# Antibody Fv variants against archaeal prefoldin subunit beta

The target was the beta subunit of archaeal prefoldin, a chaperone that holds unfolded proteins. The site was a highly charged surface formed by two helices and a loop following the first.

Target sequence: MNDMSQEMQGKIMQFQQIQQQVQTIAQQKYQIDMQVTEIEKTLEELSKLKKGADIYKSVGTILVKNNDKDGLMKELEEKKETLGIRIKTLTNQEKTLREMHQNLQKELTEAFQKEKA

Starting Fv: VH: EVQLQESGPSLVKPSQTLSLTCSVTGDSVSDYVWSWIRKFPGNKLEYMGYISYDGSAKYHPSLKSRISITRDTSKNQYYLQLNSVTTEDTATYYCASYALDVWGAGTTVTVSS VL: DIVLTQSPATLSVTPGDSVSLSCRASQSVGQDLHWYQQKSHESPRLLIKYADELESGIPSRFSGSGSGTDFTLSINSVETEDFGMYFCQQSLYYPKTFGGGTKLEIK

In silico complex, binder last:
Amino acid sequence: MNDMSQEMQGKIMQFQQIQQQVQTIAQQKYQIDMQVTEIEKTLEELSKLKKGADIYKSVGTILVKNNDKDGLMKELEEKKETLGIRIKTLTNQEKTLREMHQNLQKELTEAFQKEKA
Amino acid sequence: EVQLQESGPSLVKPSQTLSLTCSVTGDSVSDYVWSWIRKFPGNKLEYMGYISYDGSAKYHPSLKSRISITRDTSKNQYYLQLNSVTTEDTATYYCASYALDVWGAGTTVTVSS
Amino acid sequence: DIVLTQSPATLSVTPGDSVSLSCRASQSVGQDLHWYQQKSHESPRLLIKYADELESGIPSRFSGSGSGTDFTLSINSVETEDFGMYFCQQSLYYPKTFGGGTKLEIK
């Protein structure tokens, strides 16, 4: 009785911990997605400008002229690529945790049904 | 106003290098960023890479070891070179703008012995 | 790479019907999802950018919706000139990827 109840309490705690980890990863992925979206929209607008067109970069509260479109495109592409690697890692971690969560849910459901019998 | 047209061989043997030309009219090739895309039999499209304002290029990771995108501003052209081709490189090849809103007509390349 | 799965693979309709084409991404692409039409022996033509922004010169019978992983291209009252292939494409994460396409054909 107490051993079976302690095992079930341990699994409930693990289930809750995994659920929290999934929510944390989902929040991190959302923030990265927002950053990448802004970068991609910036890259598209840059690509439509002629080489010689003036561009301005926001530095704090001021605008600074930046004529190095290639340097800026390269910088933004590298940042987007780095964020893309991070989002892929988080996606794989989330998938693993969701599978563990489903398995624990099944085990807990079966354990509760056994106790009622 | 901008027009893109691909040209090159329609047949390439395995292990050879595929070389394609995109001729740009209506604007200067050095004023914008340009892409290469291909469509395989079975309608799968693949983005291959782009060439930027300064002539530097960025490539699809799976192609990085054998792809080269270059340009010649005096001819107003940019180029695709794909080394060590196999039958899996059989596709219709397109040049396009970076934003993929302007496309060439496409050129079909078959890789066969 | 982000996989875009389009369904159905083939859609047979009569002119005048209204249809919806589905694109599902293997992970969220936000609204960075674009739709292209390709007719036989032609290059792809941009229809919709950023999920729901109609490209200049595209008829208003085309519309797009969705965000994240699930996207829809809608054609209200299909015309005979609309038959062909339709592709979705994402640019949020490198490399840019395309869906496998939906063939819209006459019934």
């Amino acid at each position: 009785m107490n051993d079976m109840s302690q095992e079930m309490q341990g699994k409930i705690m693990q289930f809750q911990q995994i659920q929290q980890q999934v929510q944390t990863i989902a929040q991190q992925k959302y923030q990265i997605d927002m950053q990448v979206t802004e970068i991609e929209k910036t890259l598209e607008e840059l690509s439509k400008l002629k080489k010689g067109a003036d561009i301005y970069k926001s530095v704090g509260t001021i605008l600074v002229k930046n004529n190095d479109k290639d340097g800026l495109m390269k910088e933004l592409e590298e940042k987007k690529e780095t964020l893309g690697i991070r989002i892929k890692t988080l996606t794989n971690q989330e998938k693993t945790l969701r599978e563990m969560h489903q398995n624990l849910q099944k085990e807990l459901t079966e354990a509760f049904q056994k106790e009622k019998a | 106003e901008v027009q893109l047209q691909e040209s090159g061989p329609s047949l390439v043997k395995p292990s050879q290098t595929l070389s394609l030309t995109c001729s740009v009219t209506g604007d200067s090739v050095s004023d914008y960023v340009w892409s290469w895309i291909r469509k395989f039999p079975g309608n799968k499209l693949e983005y291959m890479g782009y060439i930027s304002y300064d002539g530097s290029a960025k490539y699809h990771p799976s192609l990085k070891s054998r792809i080269s995108i270059t340009r010649d501003t005096s001819k107003n052209q940019y180029y695709l070179q794909l080394n060590s081709v196999t039958t899996e490189d059989t596709a219709t090849y397109y040049c396009a703008s970076y934003a993929l809103d302007v496309w060439g007509a496409g050129t079909t390349v078959t890789v066969s012995s | 790479d982000i996989v875009l799965t389009q369904s159905p693979a083939t859609l047979s309709v009569t002119p005048g019907d209204s249809v919806s084409l589905s694109c599902r991404a293997s992970q969220s692409v936000g609204q960075d999802l674009h739709w292209y039409q390709q007719k036989s022996h032609e290059s792809p033509r941009l229809l919709i950018k950023y999920a729901d922004e109609l490209e200049s010169g595209i008829p208003s019978r085309f519309s797009g919706s969705g965000s994240g992983t699930d996207f829809t291209l809608s054609i209200n009252s299909v015309e005979t000139e609309d038959f062909g292939m339709y592709f979705c494409q994402q640019s949020l994460y490198y490399p840019k990827t395309f869906g496998g396409g939906t063939k819209l054909e006459i019934k």

All structures and binding effects were computed, and none was measured. Binder residues carry the prefix H: (heavy chain) or L: (light chain), and target residues have no prefix. Numbering is sequential along each chain and follows no antibody scheme. The site covered parts of the helices spanning D33 to K48 and K69 to K88, along with loop residues L49 to K51. Each variant was compared with the parent sequence, meaning the best design up to that point.

## CDR-L3 and CDR-H2

The first change was L:S91->T, at a CDR-L3 serine that lay against E40 and hydrogen-bonded to K80 through its backbone. Predicted binding was stronger, and the variant became the parent sequence. Threonine kept both contacts, while L:D32 gained a hydrogen bond to T37 and lost its unfavorable proximity to E40. The added methyl group may have helped by settling neighboring residues.

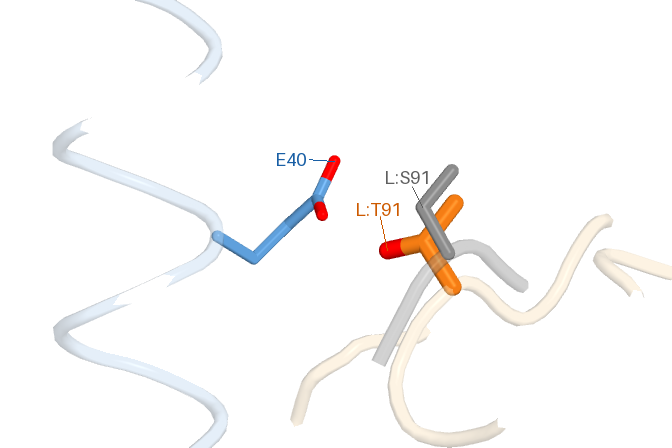
L:S91->T beside E40, with the old side chain in gray, the new one in orange and target residues in blue. Throughout, dashed lines are the polar contacts of just the one model drawn; the text goes by what most predictions agree on, which may be fewer bonds.

H:S52->R replaced a CDR-H2 serine that hydrogen-bonded to D70. This strengthened predicted binding and was carried forward. Arginine lay along M73 and K74 and formed a salt bridge with E77, while H:K58 lost its own bridge to that residue. The longer reach and added packing probably outweighed the nearby positive charge of K74.

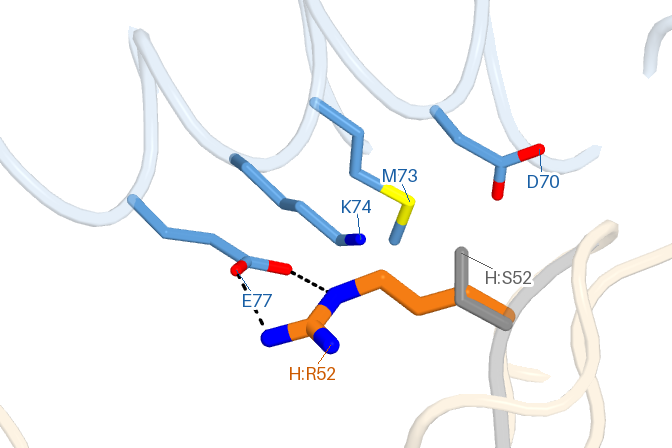
H:S52->R with D70, M73, K74 and E77.

## The target loop and its surroundings

H:D31->G/H:Y53->R/L:K49->Q altered three positions. In CDR-H1, H:D31 had contacted K50 and made a backbone-to-backbone hydrogen bond with K51. In CDR-H2, H:Y53 had hydrogen-bonded to the backbone of L46 and L49 and rested against K51, K69 and D70. The framework residue L:K49 had been near the like-charged K48. Predicted binding was much weaker, and the variant was dropped. The Fv could not be placed reliably on the target, so no single change could be blamed.

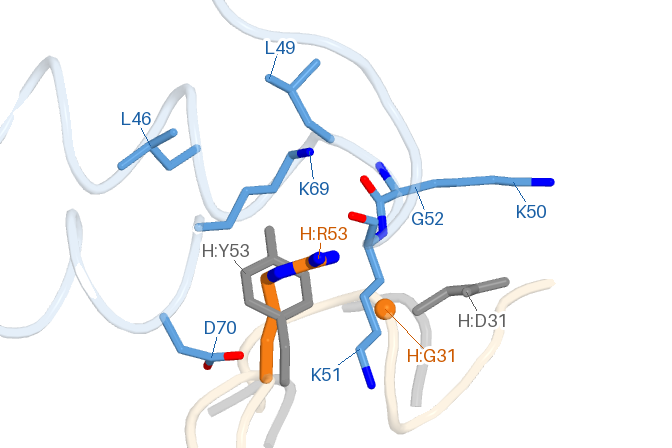
H:Y53->R and H:D31->G, overlaid on the parent's pose, with L46, L49, K50, K51, K69 and D70.

H:Y53->M/H:Y98->A/L:L92->I changed the same tyrosine and two residues in the third CDRs. H:Y98 had hydrogen-bonded to E40 and covered L43, E44 and S47, while L:L92 had touched D33, V36 and T37. The combination gave far weaker predicted binding and was discarded. The binding geometry was again uncertain. Removing two aromatic rings plausibly cost much of the contact surface, although the changes were not separated.

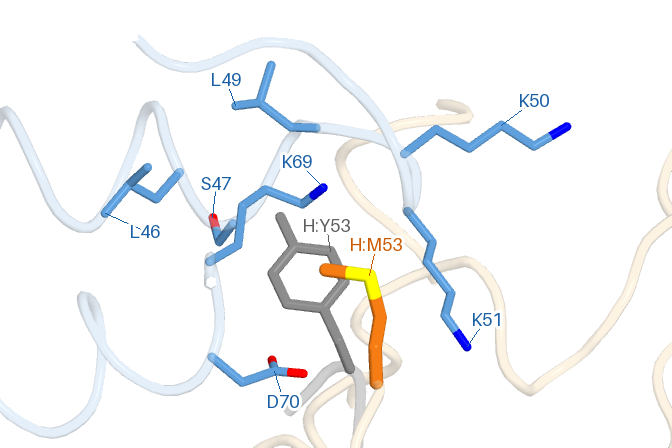
H:Y53->M with L46, L49, K51, K69 and D70.

H:Y53->R was then tested alone, at the tyrosine that linked the L46 and L49 backbone to K69 and D70. Predicted binding was essentially unchanged, and the parent sequence was retained. Arginine reproduced the hydrogen bonds and packing and added a salt bridge to D70, suggesting that a long hydrogen-bond donor could stand in for the ring. The earlier loss with this arginine therefore probably involved H:D31->G, L:K49->Q or the combination.

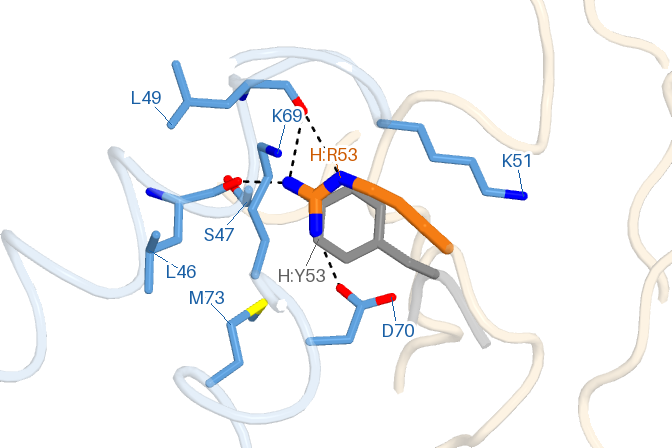
H:Y53->R with L46, L49, K51, K69, D70 and M73.

## Charged positions in both chains

L:D32->E lengthened a CDR-L1 aspartate that touched and hydrogen-bonded to T37. Predicted binding weakened, so the change was not kept. Glutamate reached K80 to form a salt bridge, but it also pressed against the like-charged E40, and H:Y98 lost its hydrogen bond to that residue. In this background, those costs apparently exceeded the value of the new ion pair.

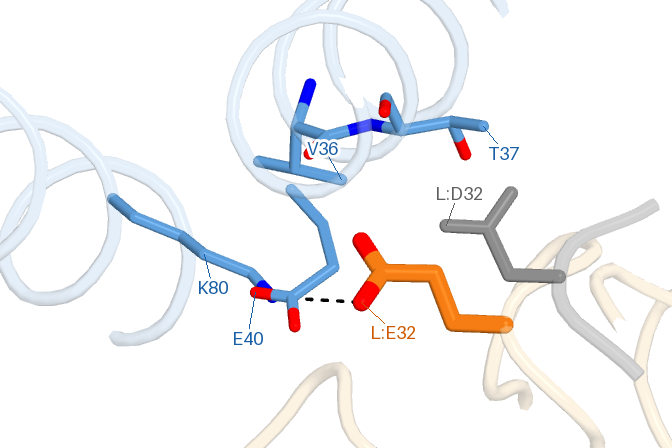
L:D32->E with V36, T37, E40 and K80.

In CDR-H3, H:D101->F replaced an aspartate that only grazed K48. The result was much weaker predicted binding, and the parent sequence stood. Phenylalanine made no persistent target contact, and the H:S56 hydrogen bond to K74 and the H:Y98 bond to E40 disappeared. Direct contacts did not explain so large an effect; the aspartate may have supported the shape of the loop.

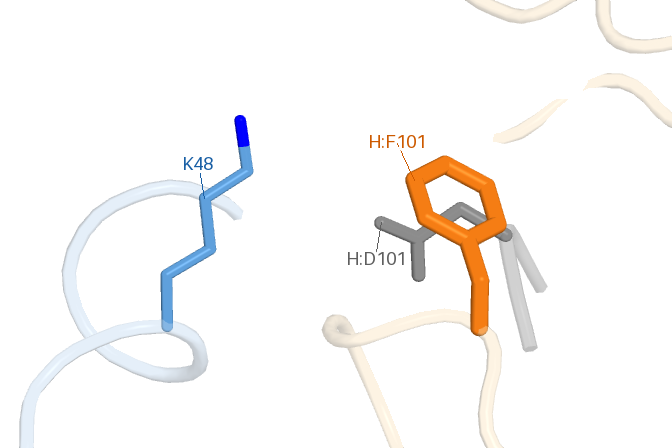
H:D101->F near K48.

H:R52->D/L:D32->E/L:L92->R combined changes in three loops. H:R52 had paired with E77 while lying against M73 and K74, L:D32 had bonded to T37, and L:L92 had touched D33, V36 and T37. Predicted binding was stronger, and all three changes entered the parent sequence.

H:D52 formed a salt bridge with K74, and E77 regained H:K58 and H:Y98 as partners. L:R92 paired with D33 and hydrogen-bonded to T37 while keeping contact with V36. L:E32 again bridged to K80 beside E40. Better charge matching was a likely reason for the gain. Since L:D32->E alone had weakened predicted binding, the benefit presumably came from the other changes or from their interplay.

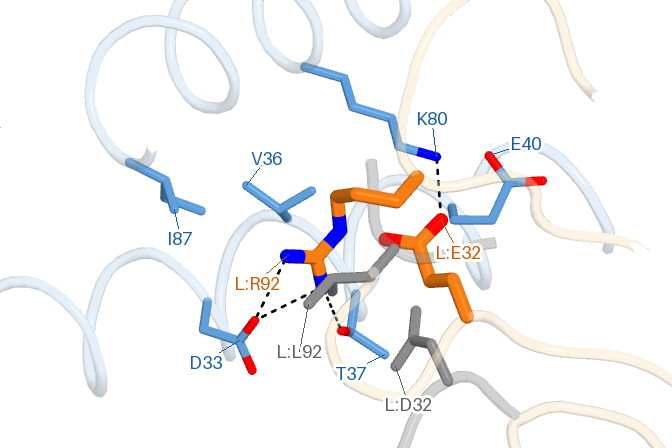
L:L92->R and L:D32->E with D33, V36, T37, E40 and K80.

## The E40 and D70 regions

L:T91->R introduced a long, positive side chain where threonine touched E40 and bonded to K80 through its backbone. The variant showed weaker predicted binding and was set aside. Arginine kept the backbone bond but lost the packing on E40 and formed no salt bridge with it. H:Y50 also lost its contacts with E77, suggesting that the larger residue shifted the fit across both chains.

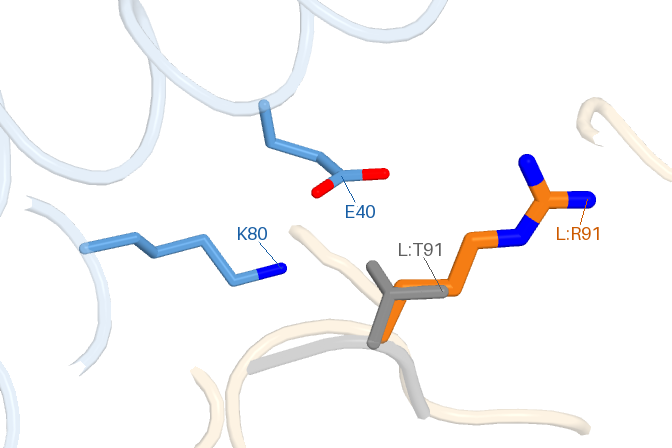
L:T91->R with E40 and K80.

H:Y53->Q exchanged the tyrosine that bonded to the L46 and L49 backbone and lay against K51, K69, D70 and M73. Predicted binding stayed about the same, and the tyrosine was retained. Glutamine gave up the backbone bonds but touched K69 and hydrogen-bonded to D70. New backbone hydrogen bonds from H:D31 to K69 and from H:D54 to D70 may have compensated.

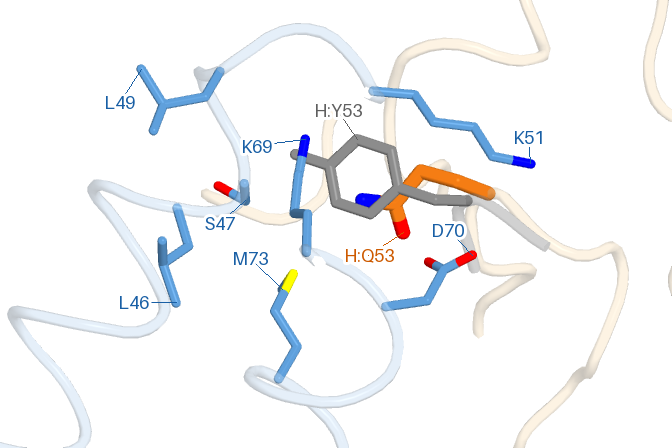
H:Y53->Q with L46, L49, K51, K69, D70 and M73.

L:T91->Y placed an aromatic ring at the threonine that contacted E40 and K80. Predicted binding became much weaker, and the change was rejected. Tyrosine still touched E40, but the backbone bond to K80 was lost, and E77 lost its contacts with H:Y50 and its salt bridge with H:K58. Together with the serine and arginine results, this suggested room for a methyl group but not for a large side chain.

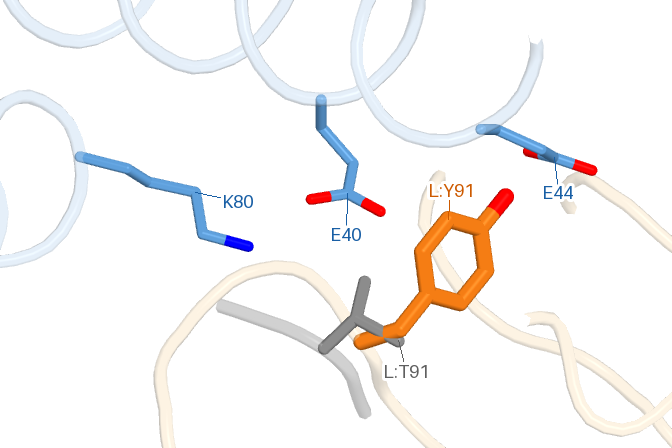
L:T91->Y with E40, E44 and K80.

## Light-chain edges

L:Q27->G removed a CDR-L1 side chain that made only marginal contact with K88. No appreciable difference in predicted binding followed, and the parent sequence was kept. Glycine had no lasting contact with the target, consistent with a peripheral position that contributed little.

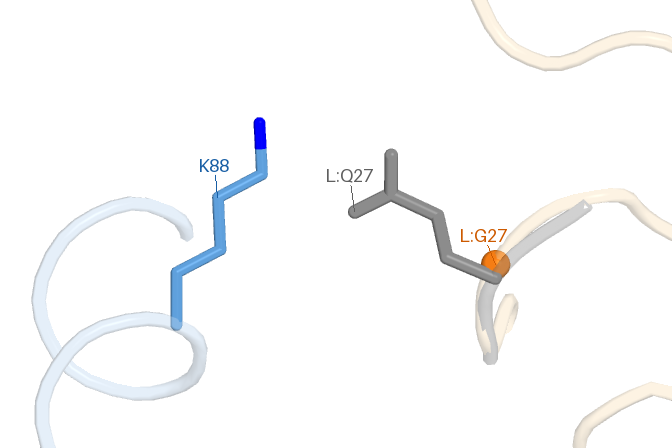
L:Q27->G near K88.

L:Y50->F deleted the hydroxyl of a CDR-L2 tyrosine that rested on E40 and K41 and hydrogen-bonded to E44 and the K41 backbone. Predicted binding was comparable to that of the parent sequence, which remained in place. Phenylalanine lost both hydrogen bonds but covered T37, E40 and K41. Ring packing seemed sufficient here, perhaps because water could satisfy the freed polar groups.

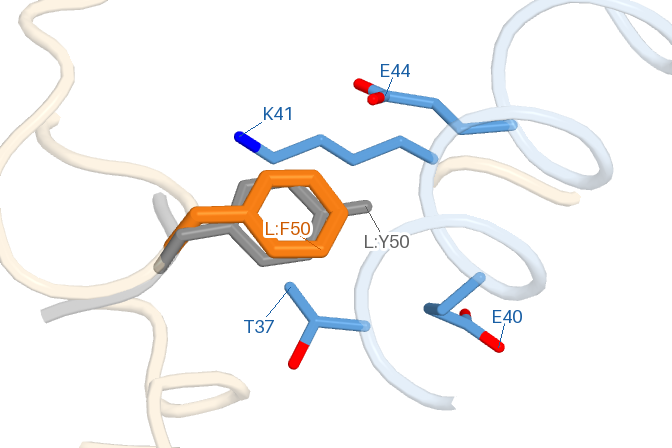
L:Y50->F with T37, E40, K41 and E44.

L:K49->N replaced the framework lysine, which now formed a salt bridge with E44 while remaining close to K48. This left predicted binding about level and was not adopted. Asparagine hydrogen-bonded to E44, so losing the ion pair was probably offset by that bond and by relief of the repulsion from K48.

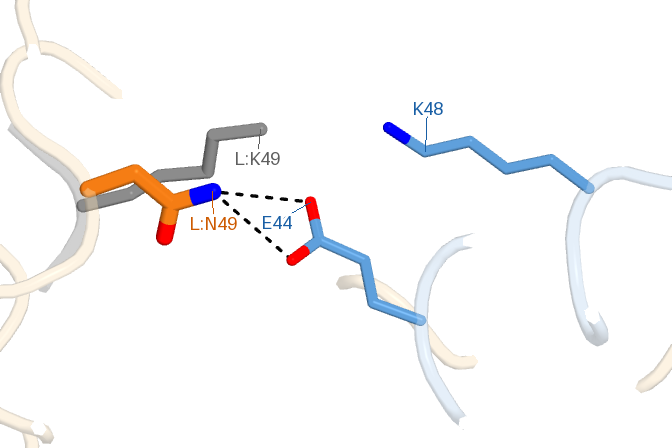
L:K49->N with E44 and K48.

## Aromatic and polar contacts along the helices

H:Y32->I/H:A99->S/L:Y93->F involved CDR-H1, CDR-H3 and CDR-L3. H:Y32 had spanned K48, L49 and K50, H:A99 had lightly brushed E44, S47 and K48, and L:Y93 had rested on G84 and K88. Far weaker predicted binding ruled this variant out. Isoleucine reached only K48, and the neighboring H:D31 lost its backbone bond to K51. Serine remained marginal, and phenylalanine kept the contacts of L:Y93. A looser hold on the target loop was the likeliest cause, though H:Y32->I was not tested alone.

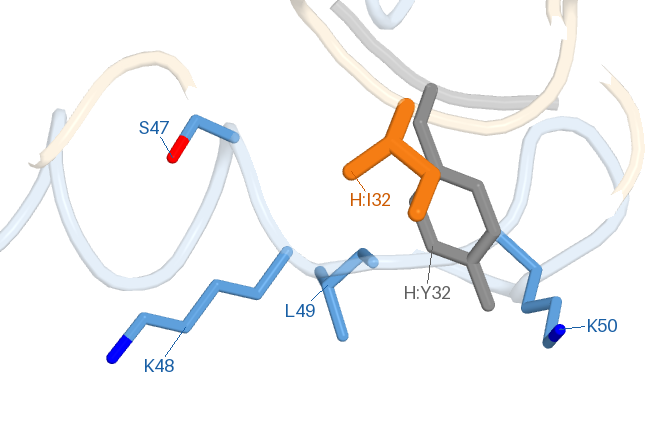
H:Y32->I with S47, K48, L49 and K50.

In H:Y50->F/L:K49->Q/L:Y93->G, the original residues were a CDR-H2 tyrosine that touched and hydrogen-bonded to E77, the lysine paired with E44, and the tyrosine over G84 and K88. Predicted binding was weaker, and none of the changes was kept. Phenylalanine still touched E77 without the hydrogen bond, glutamine hydrogen-bonded to E44, and glycine made no stable contact. Because another amide had been tolerated at L:K49, the lost hydroxyl and the lost ring were the more plausible causes.

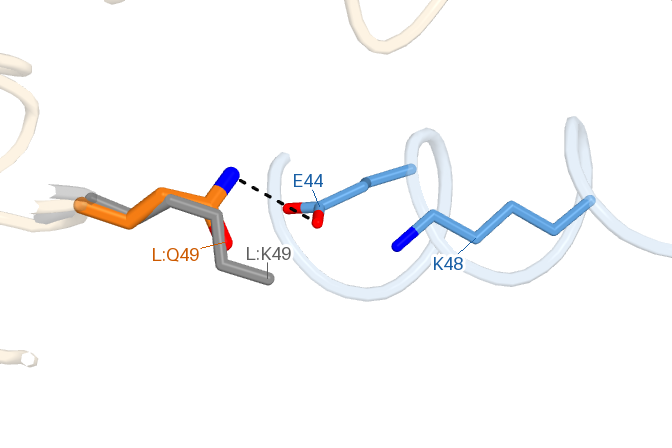
L:K49->Q with E44 and K48.

L:R92->I replaced the arginine that paired with D33, bonded to T37 and touched V36. On its own, this change made predicted binding much weaker, so the arginine stayed. Isoleucine lay against D33 and V36 but could make neither polar interaction, and new hydrogen bonds from L:E32 and L:Y93 evidently did not compensate. The result suggested that a positive charge suited this position, although the branched shape of isoleucine may also have fitted poorly.

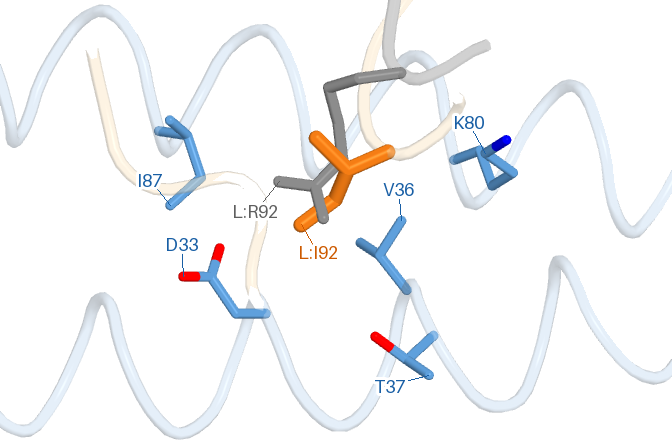
L:R92->I with D33, V36, T37, K80 and I87.

H:S56->Q lengthened a CDR-H2 serine that hydrogen-bonded to K74. Predicted binding hardly moved, and the parent sequence was retained. Glutamine made no consistent target contact, and both H:D52 and H:D54 lost their salt bridges to K74. However, H:D54 paired with K51 and H:Y53 gained a backbone bond to D70, so the loop appeared to have found a comparable set of partners.

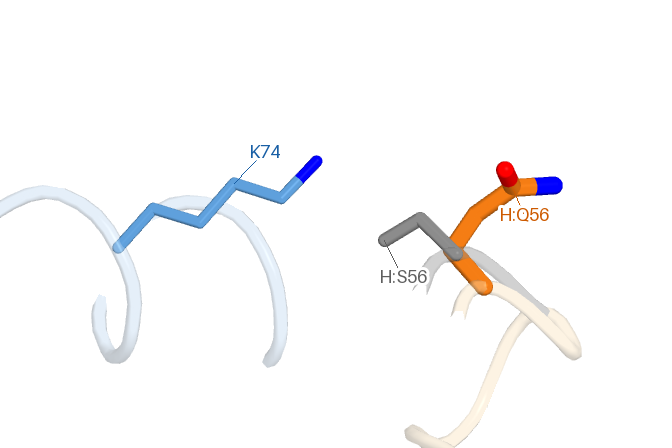
H:S56->Q near K74.

## Features favored by the predictions

The best design differed from the start by H:S52->D/L:D32->E/L:S91->T/L:L92->R. Its interface was modelled with confidence, and its predicted binding was much stronger than that of the starting Fv.

Final Fv: VH: EVQLQESGPSLVKPSQTLSLTCSVTGDSVSDYVWSWIRKFPGNKLEYMGYIDYDGSAKYHPSLKSRISITRDTSKNQYYLQLNSVTTEDTATYYCASYALDVWGAGTTVTVSS VL: DIVLTQSPATLSVTPGDSVSLSCRASQSVGQELHWYQQKSHESPRLLIKYADELESGIPSRFSGSGSGTDFTLSINSVETEDFGMYFCQQTRYYPKTFGGGTKLEIK

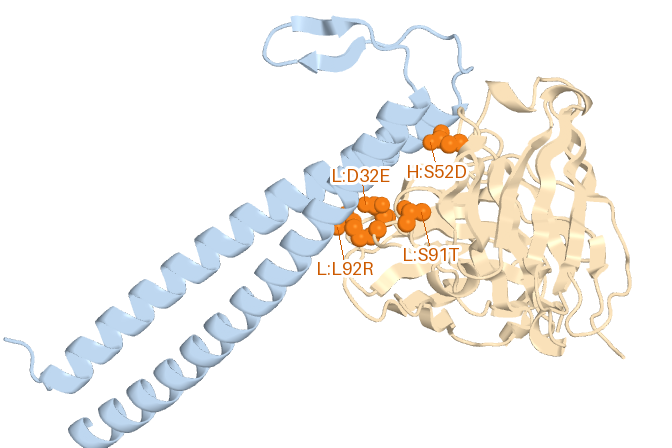
The final complex, with the target in pale blue, the binder in pale orange and side chains that differ from the start as orange spheres.

The predictions favored a binder that spanned both helices and the loop, with charges matched to their local partners. In CDR-L3, they favored arginine at L:92, facing D33 and T37, and a compact threonine at L:91, between E40 and K80. At H:52, charged residues could use either E77 or K74, and aspartate left E77 available to H:Y50, H:K58 and H:Y98. Glutamate at L:32 reached K80 but was supported only in combination.

Aromatic residues supplied broad contact, with H:Y32 on K48 to K50, H:Y98 on L43, S47 and M73, and L:Y93 on G84 and K88. The case for keeping these rings, H:D31 and the H:Y50 hydroxyl rested on combined changes. There was more freedom at H:53, which accepted arginine or glutamine, and at H:56, L:27, L:49 and L:50, where the single changes tested were neutral. The predictions argued against large side chains at L:91, isoleucine at L:92, phenylalanine in place of H:D101, and moving an acidic group toward E40 without accompanying changes.